The surface we are looking at is mostly a helical stretch of a TIR domain-containing protein from Flavobacteriales. It mixes methionines and valines with charged and polar side chains, and an 85-residue minibinder covers it, chiefly with its first and third helices.

Here is the target: MTPFNSTPLIYIAYANASEAQSLMERIQDFSEPRLIDASDLSNSNFMQSIAQHQTCLLVVDEACAALKSLKSFGKEAAERHEFFRCLVIGDSNIEQWPQGTIQMNTHTLSTTIIDRLRNESNVLRMMSSRVRHVRRLQNR

And here is the starting binder: MRKLTLEEELEELEVLYIFRKIFPAWYDSKEKLKSYLKEFKEAASKLSPDQKRHVYDFAAEFFDGNSPNKGLSSYVREEILPVVQ

All the structures and binding changes come from computation, and none is measured. Each mutant is made from the best design so far, the working design, and compared with it. Edits are always in the binder, and every residue I mention with a number above 80 is the target's.

## Y17L

Following Y17L, the complex is predicted to be far less stable. The tyrosine, on helix 1, hydrogen-bonds to target E82 and rests against M127. Leucine cannot make that bond, but the mutant has no reliable docked structure, so the cause is uncertain.

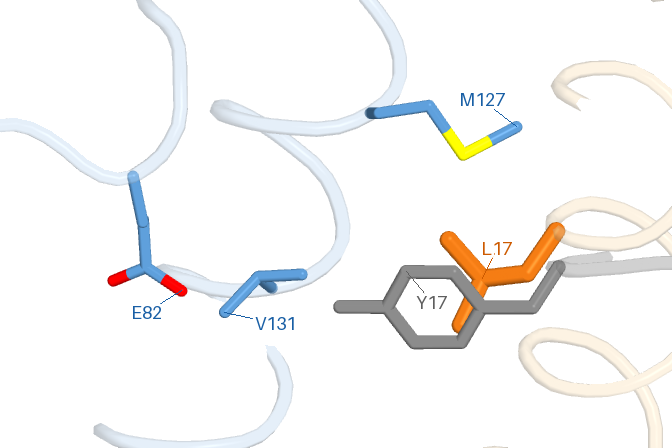
Y17L near target E82, M127 and V131, with the old side chain gray, the new one orange and target residues blue. Throughout, dashed lines are the polar contacts of just the one model drawn; the text goes by what most predictions agree on, which may be fewer bonds.

## L16A/F62V

After L16A/F62V, the binder is expected to bind more loosely. Alanine 16 keeps target M127 but loses R130. On helix 3, valine 62 keeps N122 but loses V123 and M126, while F58 slips off M127. Shrinking both side chains probably leaves the interface underfilled, though we cannot divide the blame.

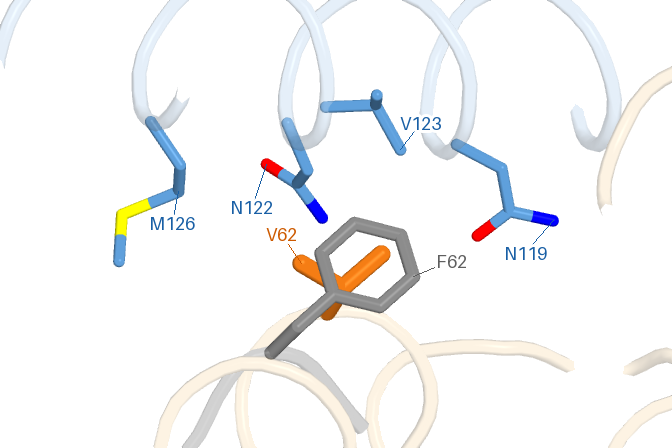
F62V with target N119, N122, V123 and M126.

## F23V

Compared with the working design, the binder carrying F23V shows a large gain in predicted affinity. The phenylalanine, on helix 1, lies against target N119, E120 and V123; valine touches only V123. Binder R20 loses V123 and its salt bridge to E120, but F19 now reaches V123 and L72 reaches N119. Perhaps the ring was holding its neighbours off the surface. We carry F23V forward.

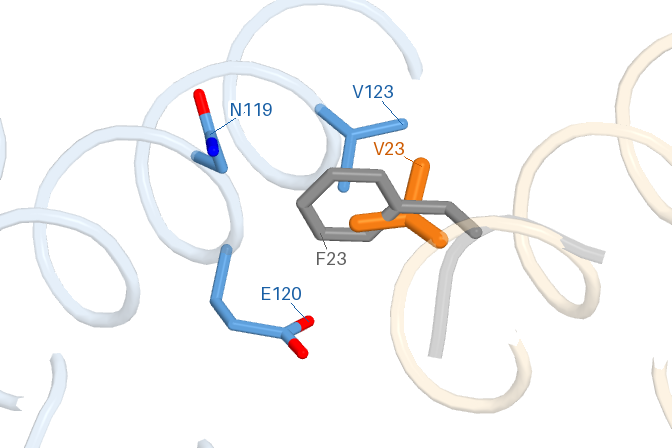
F23V with target N119, E120 and V123.

## L13H

The sequence containing L13H is predicted to bind much more loosely. This helix 1 leucine nestles against target R130 and V131, and with histidine the binder cannot be placed with confidence. A polar ring may be a poor match for valine and the hydrocarbon stem of arginine.

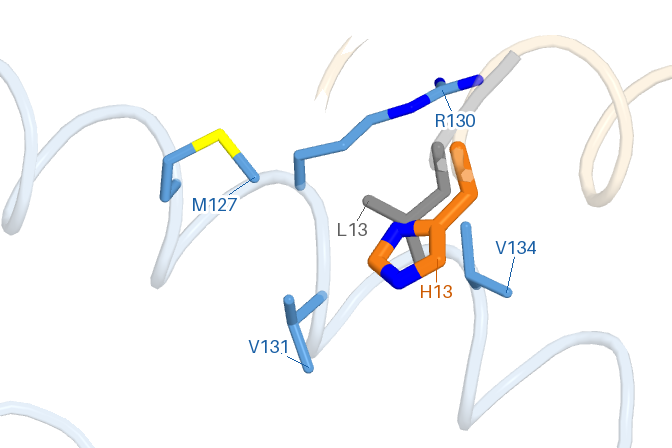
L13H among target M127, R130, V131 and V134.

## Y27Q

Following Y27Q, the modelled complex is much less stable. The tyrosine, late in helix 1, hydrogen-bonds to target D115 and N119 while leaning on R116. Glutamine stays against R116 and bonds to it, but both original bonds disappear, and binder L72 leaves N119. Tyrosine's reach seems to matter.

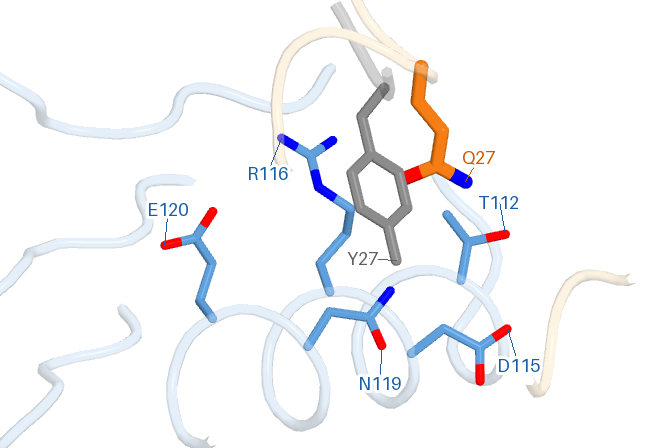
Y27Q with target D115, R116 and N119.

## F19T/V23Y

After F19T/V23Y, we expect far looser binding. Both original side chains touch target V123, and the mutant finds no dependable placement. Removing one ring and restoring bulk at position 23 could each disturb that packing, and this pair cannot separate the two.

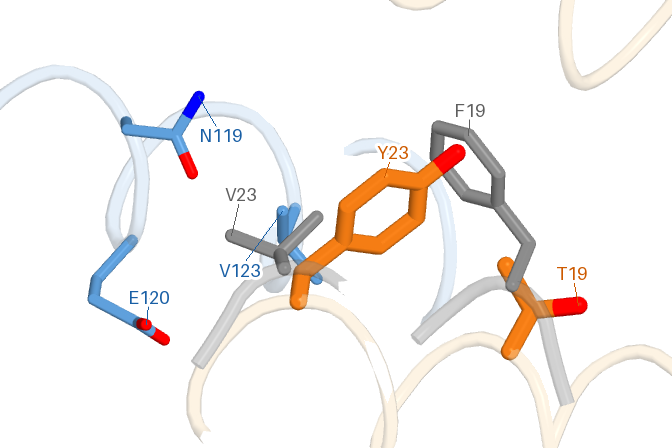
F19T and V23Y beside target N119, E120 and V123.

## E12V/G65L

Against the working design, E12V/G65L brings a gain in computed affinity. Valine 12 gives up a salt bridge to target R130, while leucine 65, on helix 3, settles onto N122, which glycine hardly reached. Binder R20 picks up L124 and H54 picks up R130, although Y27 loses its bond to D115. The added packing may outweigh the lost polar contacts, but neither edit can claim the credit alone. Both join the working design.

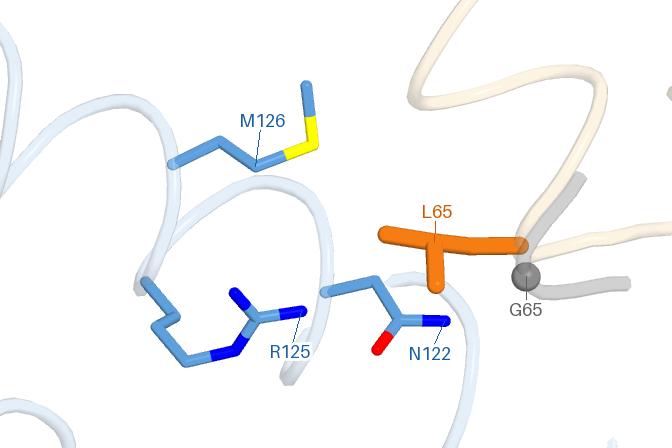
G65L with target N122, R125 and M126.

## R20A

The sequence containing R20A is predicted to bind about as tightly as before. This helix 1 arginine touches target L124 but sits near R85, another positive charge. Alanine removes that pairing and meets M127, while binder P24 loses its contacts with I102 and R116. Relief of repulsion and lost contacts may roughly cancel. The working design stays as it is.

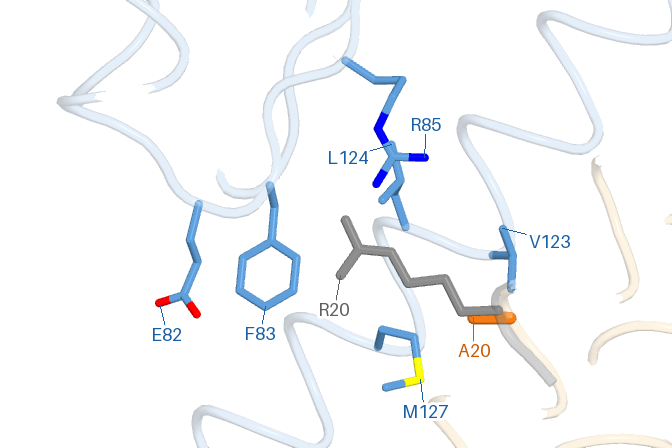
R20A near target R85, L124 and M127.

## L13I/F58N

Following L13I/F58N, the predicted complex is less stable. Isoleucine keeps target R130 and V131 and adds V134. Asparagine 58, on helix 3, keeps M126 but trades M127 for a hydrogen bond to R130, and binder F19 shifts from V123 to M126. Losing an aromatic cover over the methionines is a plausible cost, although neither edit is isolated.

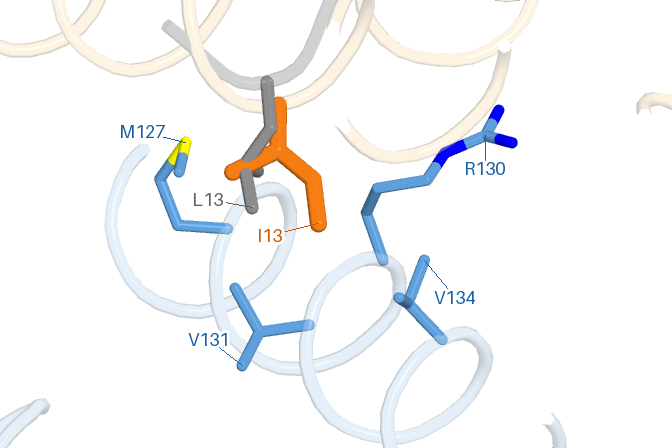
L13I among target M127, R130, V131 and V134.

## F19R/L72Y

After F19R/L72Y, the binder is predicted to hold on much more loosely. F19 normally lies on target V123, and L72, from helix 4, on N119. We have no trustworthy structure for the mutant, so a charge beside valine and crowding at position 72 are only candidate explanations.

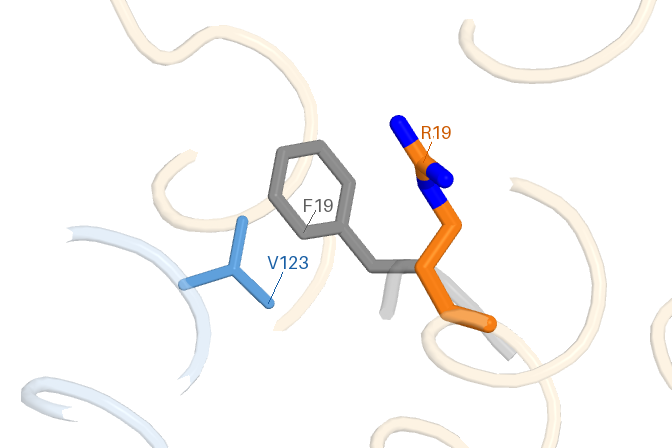
F19R beside target V123.

## E9D/F19Y

Relative to the working design, the binder carrying E9D/F19Y shows a large loss of predicted affinity. E9, early in helix 1, forms a salt bridge with target R130, hydrogen-bonds to H133 and touches L137. The shorter aspartate keeps the bridge but exchanges the other two for V134. Tyrosine 19 still meets V123. Either the shortened reach or the added hydroxyl could be responsible.

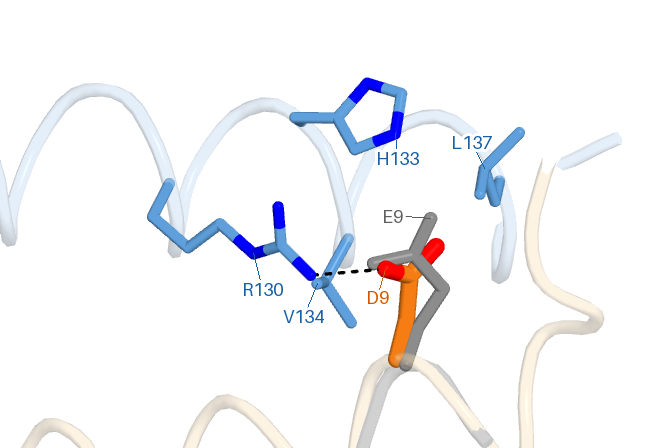
E9D with target R130, H133, V134 and L137.

## F19M

The sequence containing F19M binds far more loosely in the prediction. Here position 19 changes alone. Methionine makes no lasting contact where phenylalanine covered target V123, and binder R20 and P24 lose contacts too. Being hydrophobic is apparently insufficient; the flat, rigid ring may brace this part of the interface.

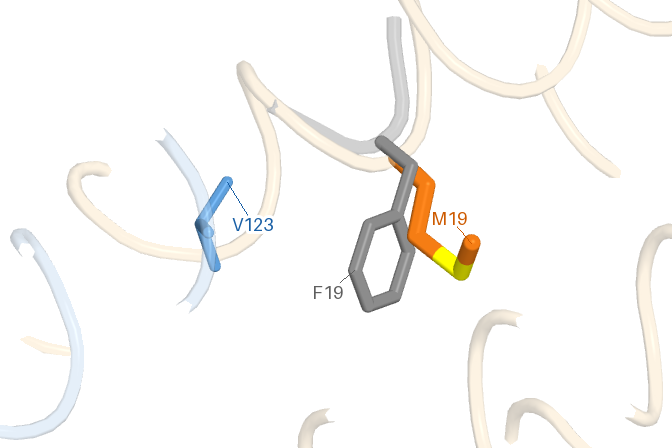
F19M beside target V123.

## L13K

Following L13K, the computed complex is far less stable. Leucine's fit against target R130 and V131 gives way to no convincing bound arrangement. Lysine would bring a positive charge next to R130, and, like histidine, it suggests that this site prefers a nonpolar side chain.

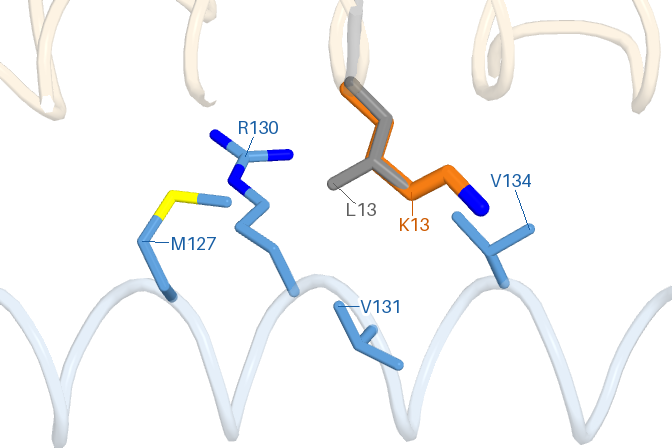
L13K among target M127, R130, V131 and V134.

## Y17R

After Y17R, the binder is expected to bind much as before. In this working design the tyrosine rests on target M127 without its earlier bond to E82, and arginine only brushes M127 and V131. Why is arginine tolerated when leucine was so costly? The surrounding design has changed, but the contacts do not settle it. We keep tyrosine.

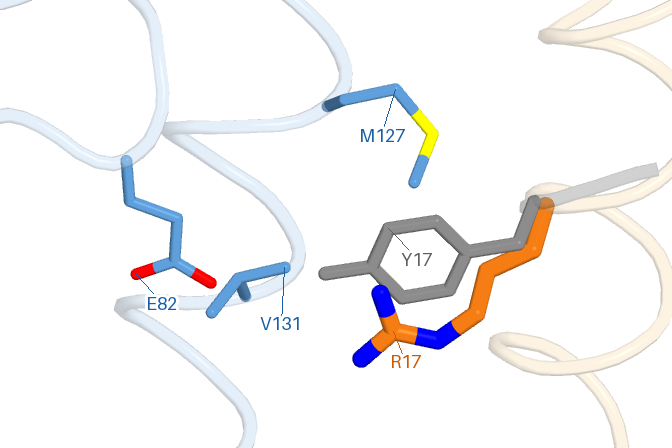
Y17R near target E82, M127 and V131.

## F62V

Compared with the working design, F62V on its own lowers the predicted affinity. Phenylalanine spans target N119, N122, V123 and M126. Valine retains all but N119, and across on helix 1, F19 loses V123 and R20 loses L124. Y27 regains its bond to D115, apparently without making up the difference. The larger side chain may help seat both helices.

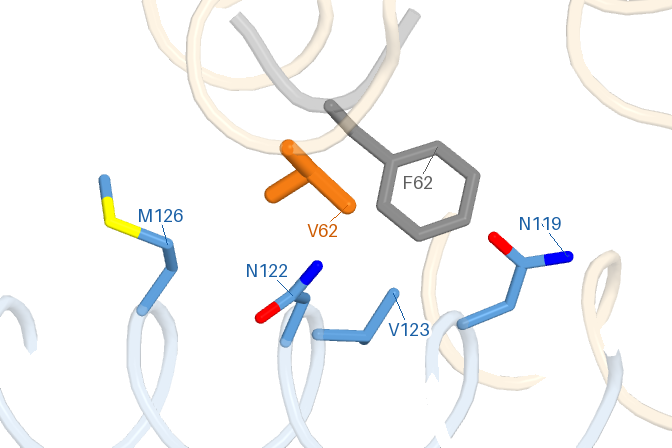
F62V with target N119, N122, V123 and M126.

## D28W/F62H

The sequence containing D28W/F62H is predicted to bind much less tightly. Tryptophan cannot replace the salt bridge from D28 to target R116, and histidine puts a polar ring where F62 covers V123 and M126. Either might do the damage; the mutant's position on the target is too uncertain to tell.

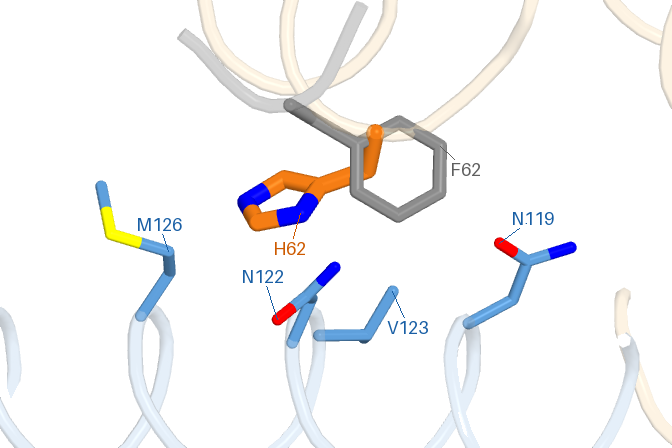
F62H with target N119, N122, V123 and M126.

## L10V

Following L10V, the modelled complex is about equally stable. Leucine, early in helix 1, sits against target V134, whereas valine just grazes V134 and Q138. This contact near the end of the interface seems to contribute little. The working design keeps leucine.

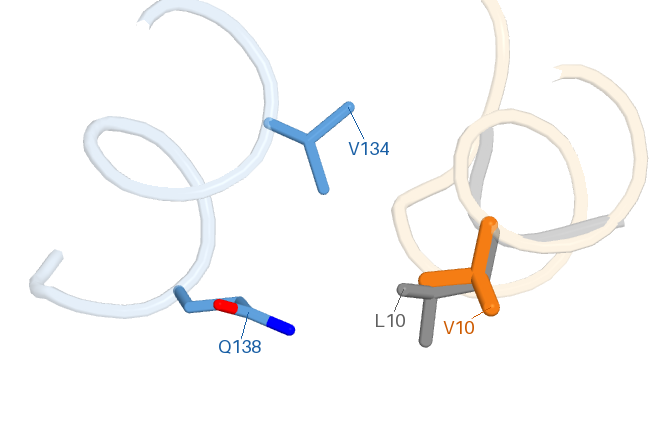
L10V with target V134 and Q138.

## R20A/N66A

After R20A/N66A, the binder is expected to bind tighter. Alanine 20 again removes the charge near target R85 and touches M127, while alanine 66, on helix 3, largely withdraws from N119. Binder Y27 and N69 both gain hydrogen bonds to D115, and Y17 reaches V131.

R20A alone made little difference to this same working design, so N66A tips the balance, at least alongside A20. Trimming it may let nearby polar groups align. We carry both edits forward.

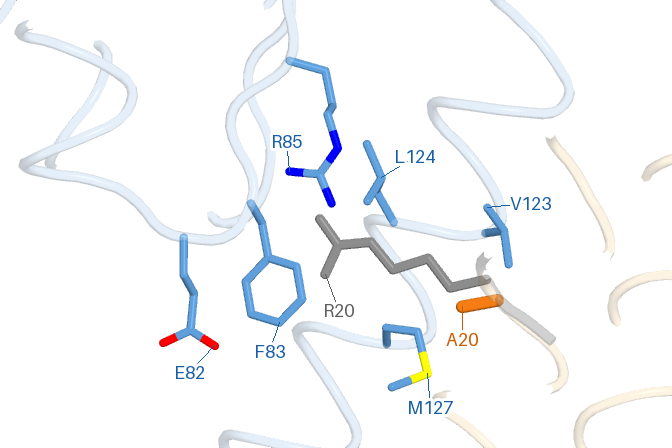
R20A near target R85, L124 and M127.

## L4F/F62E

Against the new working design, the binder carrying L4F/F62E shows a large drop in computed affinity. Position 4, in a loop, scarcely reaches target R130 with either side chain. Glutamate 62 gains a salt bridge to R125 but abandons N119, V123 and M126, and binder F19, E61 and L65 lose packing too. The contacts point toward position 62, though the pair does not isolate it.

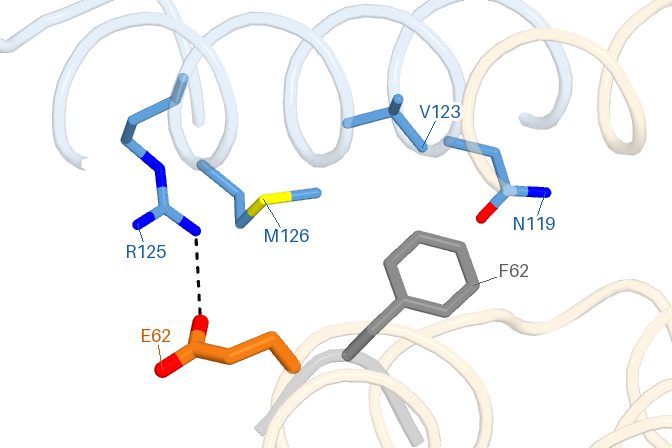
F62E with target N119, V123, R125 and M126.

## The design and its target

The best design overall carries E12V/R20A/F23V/G65L/N66A. It is predicted to bind far better than the start, with a confidently modelled interface.

Its sequence is: MRKLTLEEELEVLEVLYIFAKIVPAWYDSKEKLKSYLKEFKEAASKLSPDQKRHVYDFAAEFFDLASPNKGLSSYVREEILPVVQ

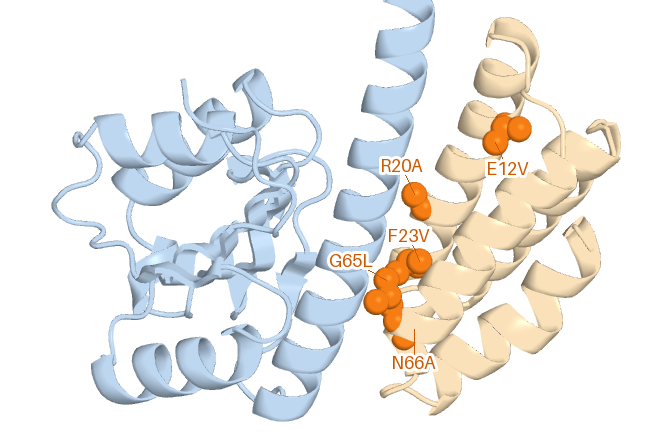
The whole final complex, with the target pale blue, the binder pale orange and side chains that differ from the start as orange spheres.

So what does this target want? The predictions favor a nonpolar middle: L13 and L16 against the target's M127, R130 and V131, and phenylalanines at 19, 58 and 62 over V123, M126 and M127. Single edits support L13, F19 and F62, while the case for L16 and F58 rests on contacts and paired edits.

At the ends, they favor polar groups with enough reach. Y27 bonds to target D115 and N119, with N69 also holding D115. E9 and D28 pair with R130 and R116, though neither acid is tested alone.

They also favor leaving room, with valine at 23 and alanines together at 20 and 66, while leucine at 65, introduced with valine at 12, fills space over target N122. Position 10 tolerates a smaller side chain, and position 17 gives mixed answers.

What they argue against is polarity at 13, a large ring at 23, replacing the ring at 19, 27 or 62, and giving up central packing for a new hydrogen bond or salt bridge.